Q: What is the target?

A: It is a DUF861 domain-containing protein from Paracoccaceae, possibly just one domain of it. The site spans several strands and neighbouring loops.

Q: Here is the target sequence: MIDFSSFPALVTMDLGPLEAKPTSFEGHQREAAVSLYSSPDGRVDMGVWECTPGRFRADRSKSSEFCHILTGLVALSHGDGRIEHFGPGDAFNLPLGWKGEWQVIEHVRKVYVAVEG

And here is the starting design, a 93-residue minibinder: NDSELARARRRMLFQLRRVRNDYEIIAEEYREGGASGKIDRRALRAVIRSLEALIGQAERFAEKNGGDELFYEAIAEVEALLEEIEEVFEASQ

Predicted structure:
Amino acid sequence: MIDFSSFPALVTMDLGPLEAKPTSFEGHQREAAVSLYSSPDGRVDMGVWECTPGRFRADRSKSSEFCHILTGLVALSHGDGRIEHFGPGDAFNLPLGWKGEWQVIEHVRKVYVAVEG
Amino acid sequence: NDSELARARRRMLFQLRRVRNDYEIIAEEYREGGASGKIDRRALRAVIRSLEALIGQAERFAEKNGGDELFYEAIAEVEALLEEIEEVFEASQ
């Protein structure tokens, strides 16, 4: 039978223990994530992620990622150097090939959709 | 068919890709650092710990629920990356 999935309480769900964010270079950030759905071919994954304040490097060379901020506050830099802030209710898409830094200003939680490119 | 085992396997492989991505960032920064660059051993240790935790979680899942050939192949993929990164860590001084 083919049926839909649902995922309640994303803002408060337990994501497990916080572990060191390996690419953090400021703030000794810790992170946690839970995958809620992975497509049968493994190319699409959806889940929830959280991270403590600080700064880390990210690289989307192999996957794009849509991000919707549930709580907290982050800042990301555009390719031209312009800084944009995102808080609860905001969303942005990190396209395939994007590389950059995240600044986590307030402990952040997001829902994401990652697509392998 | 989307069994609990198949879903667990896909989640494991997704987490493996996330950790591999972080490792590649660390490795690229080392290569770009030139003669003064040292690989970030703290970051490597964090990646190693993440892979060890993933393996432990996967093994506990299989102990409780059973695993199949594909599930254990996925664990082997995680173990292969862990071994690679451990060699890099041991070679860095």
């Amino acid at each position: 039978m083919i049926d839909f999935s649902s995922f309640p309480a994303l803002v408060t769900m337990d994501l497990g223990p916080l572990e060191a964010k390996p690419t953090s270079f400021e703030g000794h950030q810790r992170e946690a994530a839970v995958s809620l759905y992975s497509s049968p071919d493994g190319r699409v994954d959806m889940g929830v992620w959280e991270c403590t304040p600080g700064r880390f490097r990210a690289d989307r060379s192999k996957s794009s990622e849509f991000c919707h901020i549930l709580t907290g506050l982050v800042a990301l830099s555009h390719g031209d150097g312009r800084i944009e802030h995102f808080g609860p209710g905001d969303a942005f898409n990190l396209p395939l090939g994007w590389k950059g830094e995240w600044q986590v200003i307030e402990h952040v939680r997001k829902v994401y959709v990652a697509v392998e490119g | 068919n989307d069994s609990e085992l198949a879903r667990a396997r896909r989640r494991m492989l997704f987490q493996l890709r996330r950790v591999r991505n972080d490792y590649e960032i660390i490795a690229e920064e080392y290569r770009e650092g030139g003669a003064s660059g040292k690989i970030d051993r703290r970051a490597l240790r964090a990646v190693i710990r993440s892979l060890e935790a993933l393996i432990g979680q996967a093994e506990r899942f299989a102990e409780k629920n059973g695993g199949d050939e594909l599930f254990y192949e996925a664990i082997a993929e995680v173990e292969a990356l862990l071994e690679e990164i451990e060699e890099v860590f041991e070679a860095s001084q």

How do they meet?

A: The binder lays its first helix across the site, with the second helix alongside. All structures and outcomes here are computed predictions, not laboratory measurements. Each design is compared with the incumbent, the best so far.

Q: What does Phe14Ala, in the binder's first helix, do?

A: It is predicted to improve binding, and becomes the incumbent. The phenylalanine rests against the target's Asp45, Tyr112 and Ala114, while alanine reaches only Asp45. Since less contact fares better, the ring may be crowding this spot.

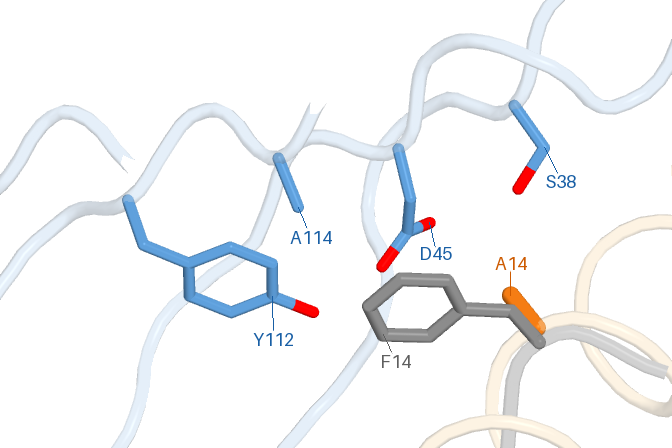
Phe14Ala is shown near target Asp45, Tyr112 and Ala114, with the old side chain gray, the new one orange and target residues blue. Only one of the repeated predictions is pictured each time, with dashes for its possible hydrogen bonds; the text counts only contacts that most of the models share.

Q: And Phe89Tyr, in the third helix?

A: The prediction is essentially unchanged, so the incumbent stays. Neither ring makes lasting contact with the target, which probably leaves the added hydroxyl nothing to contribute.

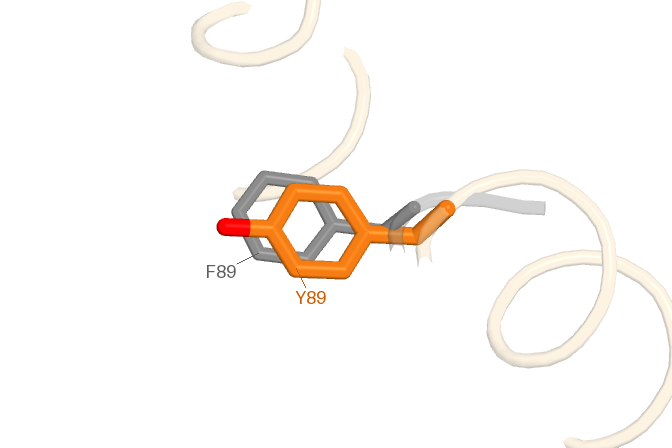
Phe89Tyr is shown, with no target residue near enough to draw.

Q: What about Glu24Lys in the first helix with Val47Ala in the second?

A: That design is far inferior by the score. Glu24 forms a salt bridge with target Lys62; the lysine pairs with target Asp59 instead, but sits near the positive Lys99. Alanine loses the valine's contact with target Pro22, and the binder moves. Either edit could be responsible.

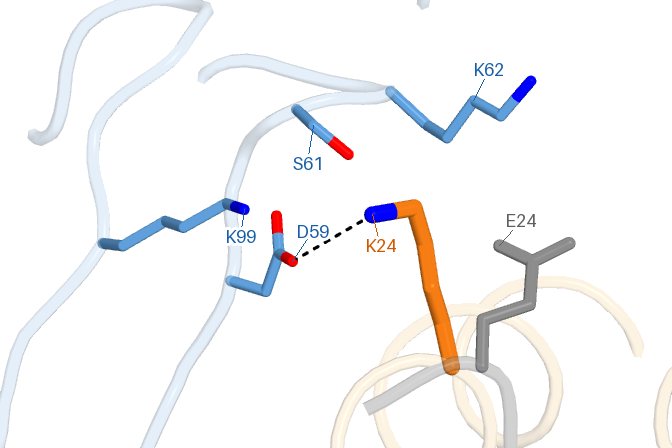
Glu24Lys is shown with target Asp59, Lys62 and Lys99.

Q: How do Ile25Tyr and Glu29Tyr, both in the first helix, fare together?

A: They come out far behind in the prediction. Tyr25 keeps the isoleucine's contacts with target Thr23, Arg57, Ala58 and Asp59, and adds a hydrogen bond to Arg57's backbone. Tyr29 still touches Arg57 but cannot form the glutamate's salt bridge. The binder settles differently, perhaps because of the extra bulk, the lost charge or both.

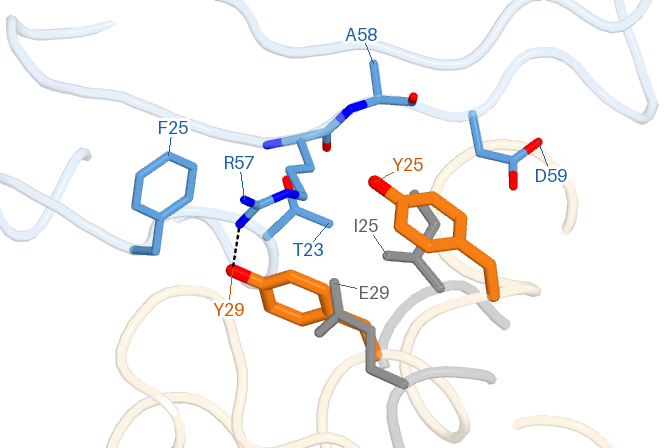
Ile25Tyr and Glu29Tyr are shown with target Thr23, Arg57, Ala58 and Asp59.

Q: What happens with Ile25Thr?

A: It is predicted to impair binding greatly. Threonine still touches target Thr23 and Arg57, but trades close contact with Ala58 and Asp59 for a hydrogen bond to Asp59's backbone. It is branched like isoleucine yet smaller and polar, so it probably fills the space poorly.

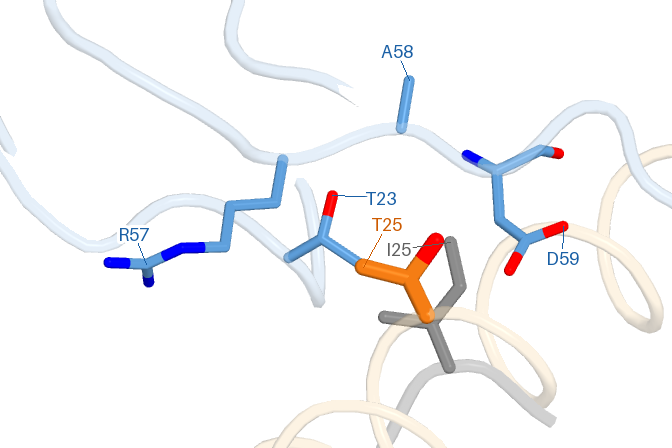
Ile25Thr is shown with target Thr23, Arg57, Ala58 and Asp59.

Q: And Arg11Lys with Gly33Gln, both in the first helix?

A: This design is superior by the score and takes over as incumbent. Arg11 hydrogen-bonds to the backbone of target Ser35 and Leu36, whereas lysine simply lies against both. Position 33 stays clear of the target, though glutamine generally suits a helix better than glycine. The contacts don't explain the gain, and neither edit can claim it alone.

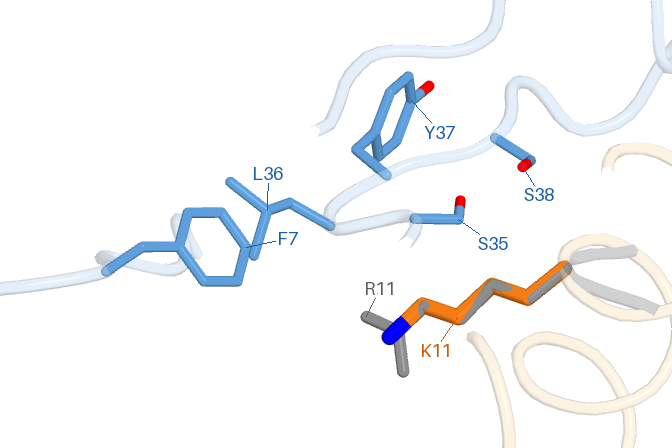
Arg11Lys is shown with target Ser35, Leu36, Tyr37 and Ser38.

Q: What comes of Asp22Asn in the first helix with Ala43Ser in the second?

A: The pair falls far behind in the prediction, with no reliable placement for the binder. In the incumbent, Asp22 forms a salt bridge with target Lys21 and rests against Pro22 and Thr23, while Ala43 grazes that proline. Losing the charge or adding a hydroxyl beside the proline could each matter.

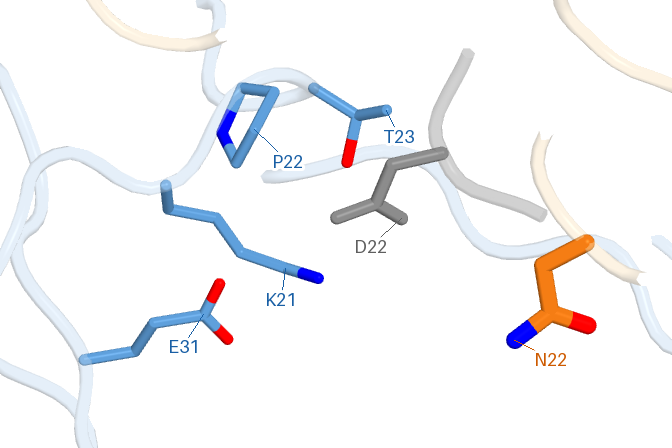
Asp22Asn, laid onto the earlier design's pose, is shown with target Lys21, Pro22, Thr23 and Glu31.

Q: How does Ile25Met do?

A: It is inferior by the score. Methionine reaches the same target residues as isoleucine, but elsewhere the binder's Asp22 loses its salt bridge with target Lys21. A flexible, unbranched chain may seat the helix less precisely.

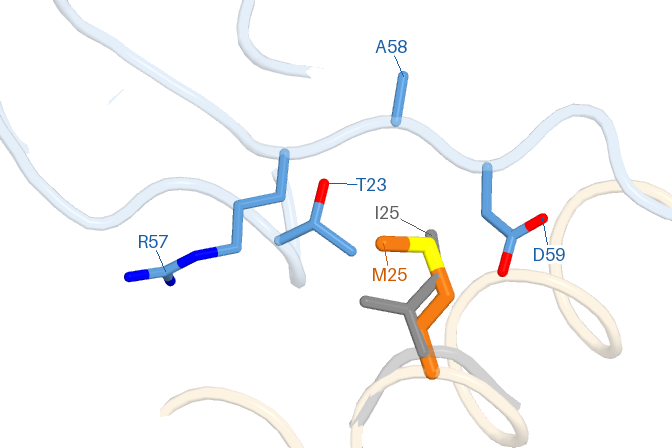
Ile25Met is shown with target Thr23, Arg57, Ala58 and Asp59.

Q: What about Ile25Thr on the present incumbent?

A: Again it comes out far behind in the prediction. Threonine makes the same trade as before, and the binder's Arg10 and Lys11 lose contacts with target Pro40, Ser35 and Leu36. The repeat suggests that a hydrogen bond cannot replace isoleucine's nonpolar bulk here.

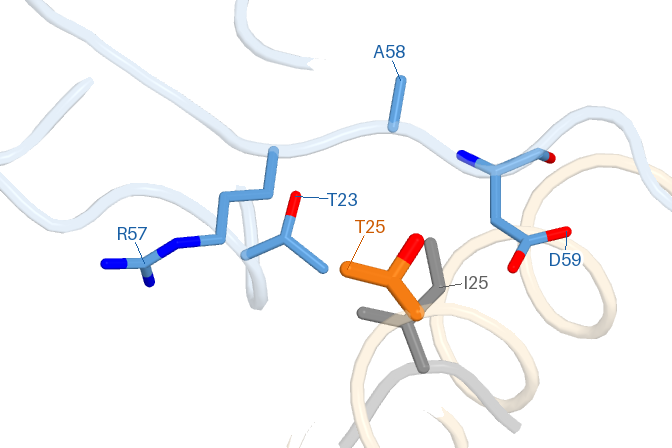
Ile25Thr is shown with target Thr23, Arg57, Ala58 and Asp59.

Q: And Glu24Tyr?

A: The edit is predicted to impair binding severely. The salt bridge with target Lys62 disappears, and tyrosine finds no lasting partner. With only one residue changed, this points to the value of that charge pair.

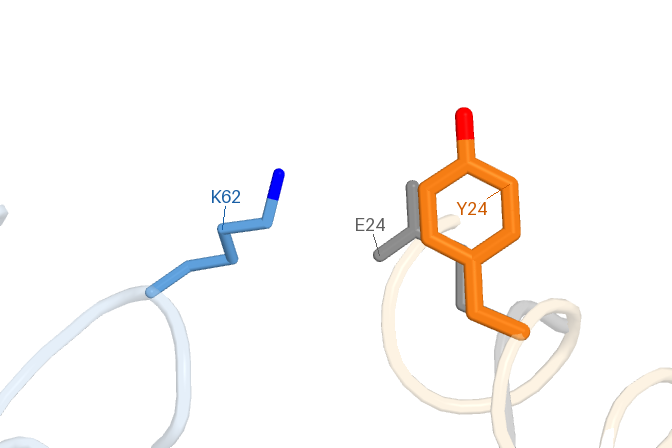
Glu24Tyr is shown with target Lys62.

Q: What does Ile25Leu do?

A: By the score, it is far inferior. Leucine keeps target Thr23, Arg57 and Ala58 but loses Asp59. It has isoleucine's size and greasiness and branches one carbon farther out, so shape appears to matter as well as hydrophobicity.

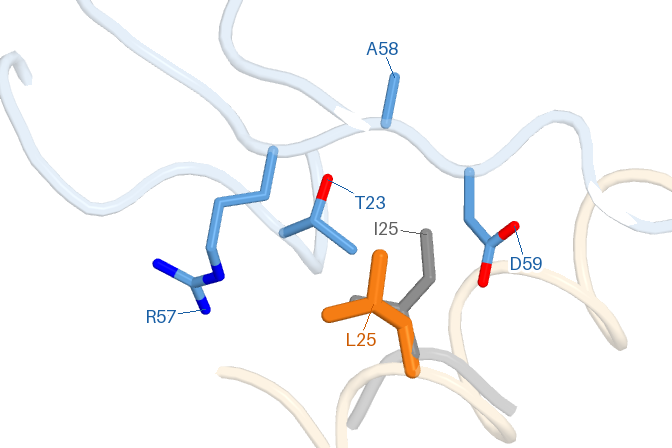
Ile25Leu is shown with target Thr23, Arg57, Ala58 and Asp59.

Q: How about Asn21His, in the first helix?

A: The prediction puts it far behind and cannot place the binder with confidence. Asn21 only brushes target Asp59 and Arg60 in the incumbent, though it hydrogen-bonds to Asp59's backbone in the starting design. A ring may be too bulky there, but such light contact leaves that uncertain.

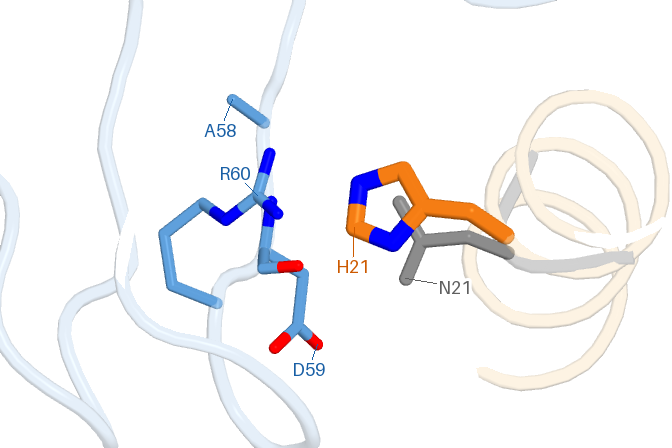
Asn21His is shown with target Ala58, Asp59 and Arg60.

Q: And Ile25Asn?

A: It is predicted to impair binding greatly, and no dependable arrangement of the complex emerges. A polar amide presumably cannot supply the nonpolar surface that isoleucine presses against target Thr23 and Arg57 through Asp59.

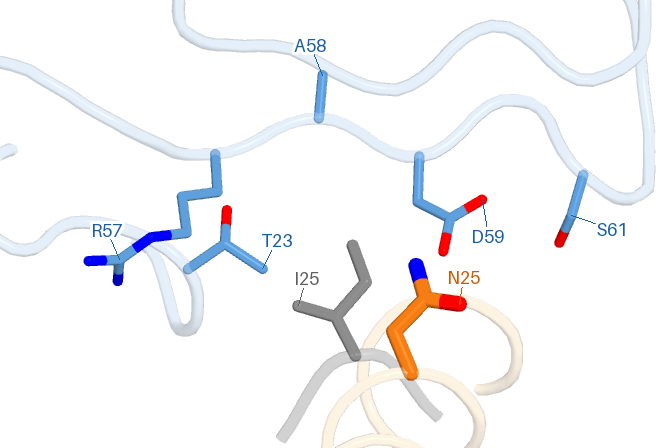
Ile25Asn is shown with target Thr23, Arg57, Ala58 and Asp59.

Q: What happens with Asp22Ala plus Val47Ile?

A: This design comes out behind in the prediction. Both new side chains still touch target Pro22. Alanine avoids the aspartate's closeness to the negative target Glu31, but gives up the Lys21 salt bridge and the Thr23 contact. That loss is a plausible cause, though the larger Ile47 may contribute.

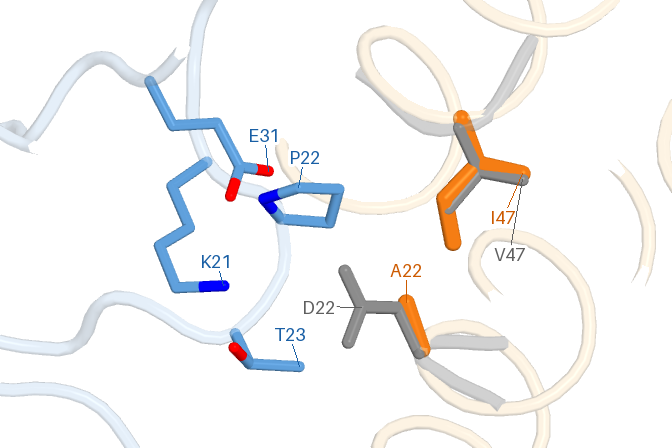
Asp22Ala and Val47Ile are shown with target Lys21, Pro22, Thr23 and Glu31.

Q: What about Ala43Gly?

A: Superior by the score, it becomes the incumbent. Glycine, like alanine, only grazes target Pro22. Elsewhere, the binder's Ala46 gains contact with target Ala20, and its Lys11 hydrogen-bonds to the backbone of target Leu36. Removing the methyl may let the second helix settle closer, although the Ala20 contact also appears in designs that lose.

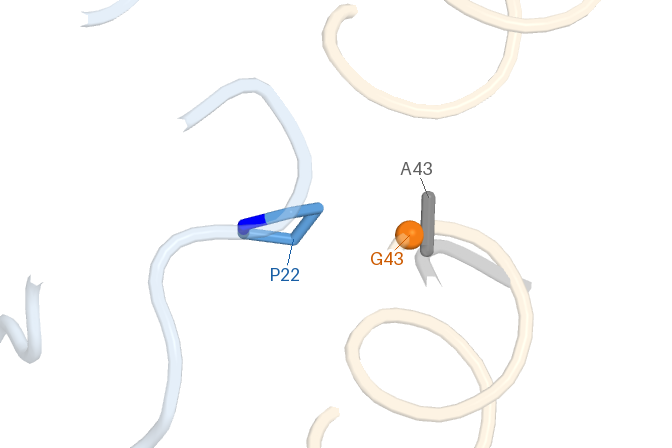
Ala43Gly is shown with target Pro22.

Q: How do Asn21Met and the second-helix edit Ala46Arg fare together?

A: They are far inferior by the score. Methionine touches target Arg60 but lacks the hydrogen bond to Asp59's backbone that Asn21 makes in this incumbent. Arg46 keeps alanine's contacts with target Ala20 and Pro22 and adds hydrogen bonds to the backbone of target Lys21 and Ser24. Meanwhile, binder Arg10 loses hold of target Ser39 and Pro40. Either larger side chain might disturb the fit.

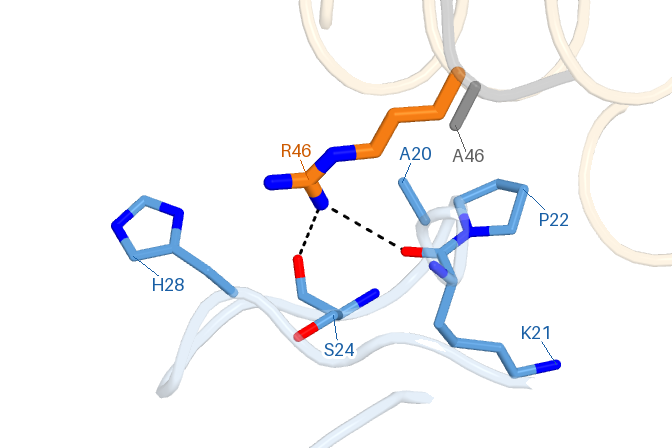
Ala46Arg is shown with target Ala20, Lys21, Pro22 and Ser24.

Q: And Glu24Arg?

A: It is predicted to impair binding sharply. Arginine still touches target Lys62, but puts a positive charge where its negative partner was. The binder moves, and its Arg10 loses the hydrogen bonds to target Ser38 and Ser39. As with lysine and tyrosine here, the broken salt bridge is a likely cause.

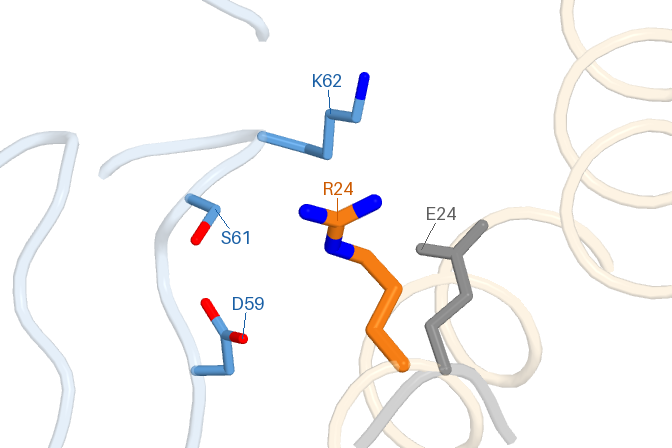
Glu24Arg is shown with target Asp59, Ser61 and Lys62.

Q: Which design is best overall?

A: The one carrying Phe14Ala, Arg11Lys, Gly33Gln and Ala43Gly. It comes out far ahead of the start in the prediction, with a confidently modelled interface.

Its sequence is: NDSELARARRKMLAQLRRVRNDYEIIAEEYREQGASGKIDRRGLRAVIRSLEALIGQAERFAEKNGGDELFYEAIAEVEALLEEIEEVFEASQ

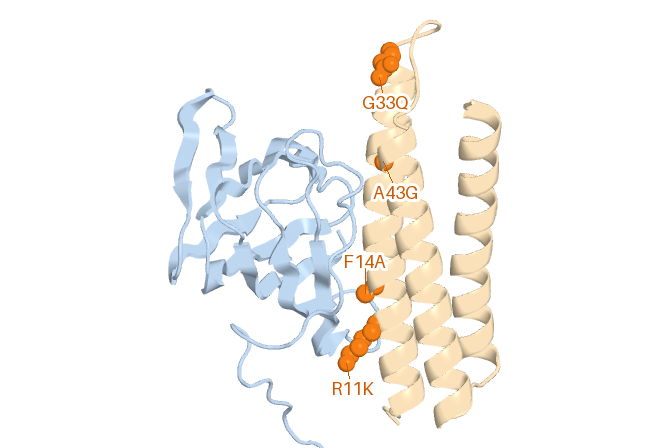
The final complex is shown with the target pale blue, the binder pale orange and side chains that differ from the start as orange spheres.

Q: What does this target want from a binder?

A: The predictions most clearly favor isoleucine at binder position 25, against target Thr23 and Arg57 through Asp59, and glutamate at 24, facing target Lys62. They also favor keeping the compact Asn21 beside target Asp59. Binder Asp22 and Glu29, paired with target Lys21 and Arg57, look worth keeping, though neither is tested alone.

Small residues are favored at binder positions 14 and 43, namely alanine and glycine. The binder's Ile26, Ala46 and Val47 provide nonpolar surface around target Pro22. Lys11 and Gln33 are supported only as a pair.

Other charged binder residues complete the modelled interface, though none is edited. Arg10 holds the backbone of target Ser38 and Ser39, Arg17 pairs with Glu116, Arg18 with Asp45, Glu28 with Lys99, and Arg49 with Glu19.

The predictions argue against a bulky ring at binder position 14 or 21, a positive or aromatic residue at 24, and polar or differently shaped replacements at 25. They give no reason to trade a snug fit or an existing salt bridge for an extra hydrogen bond.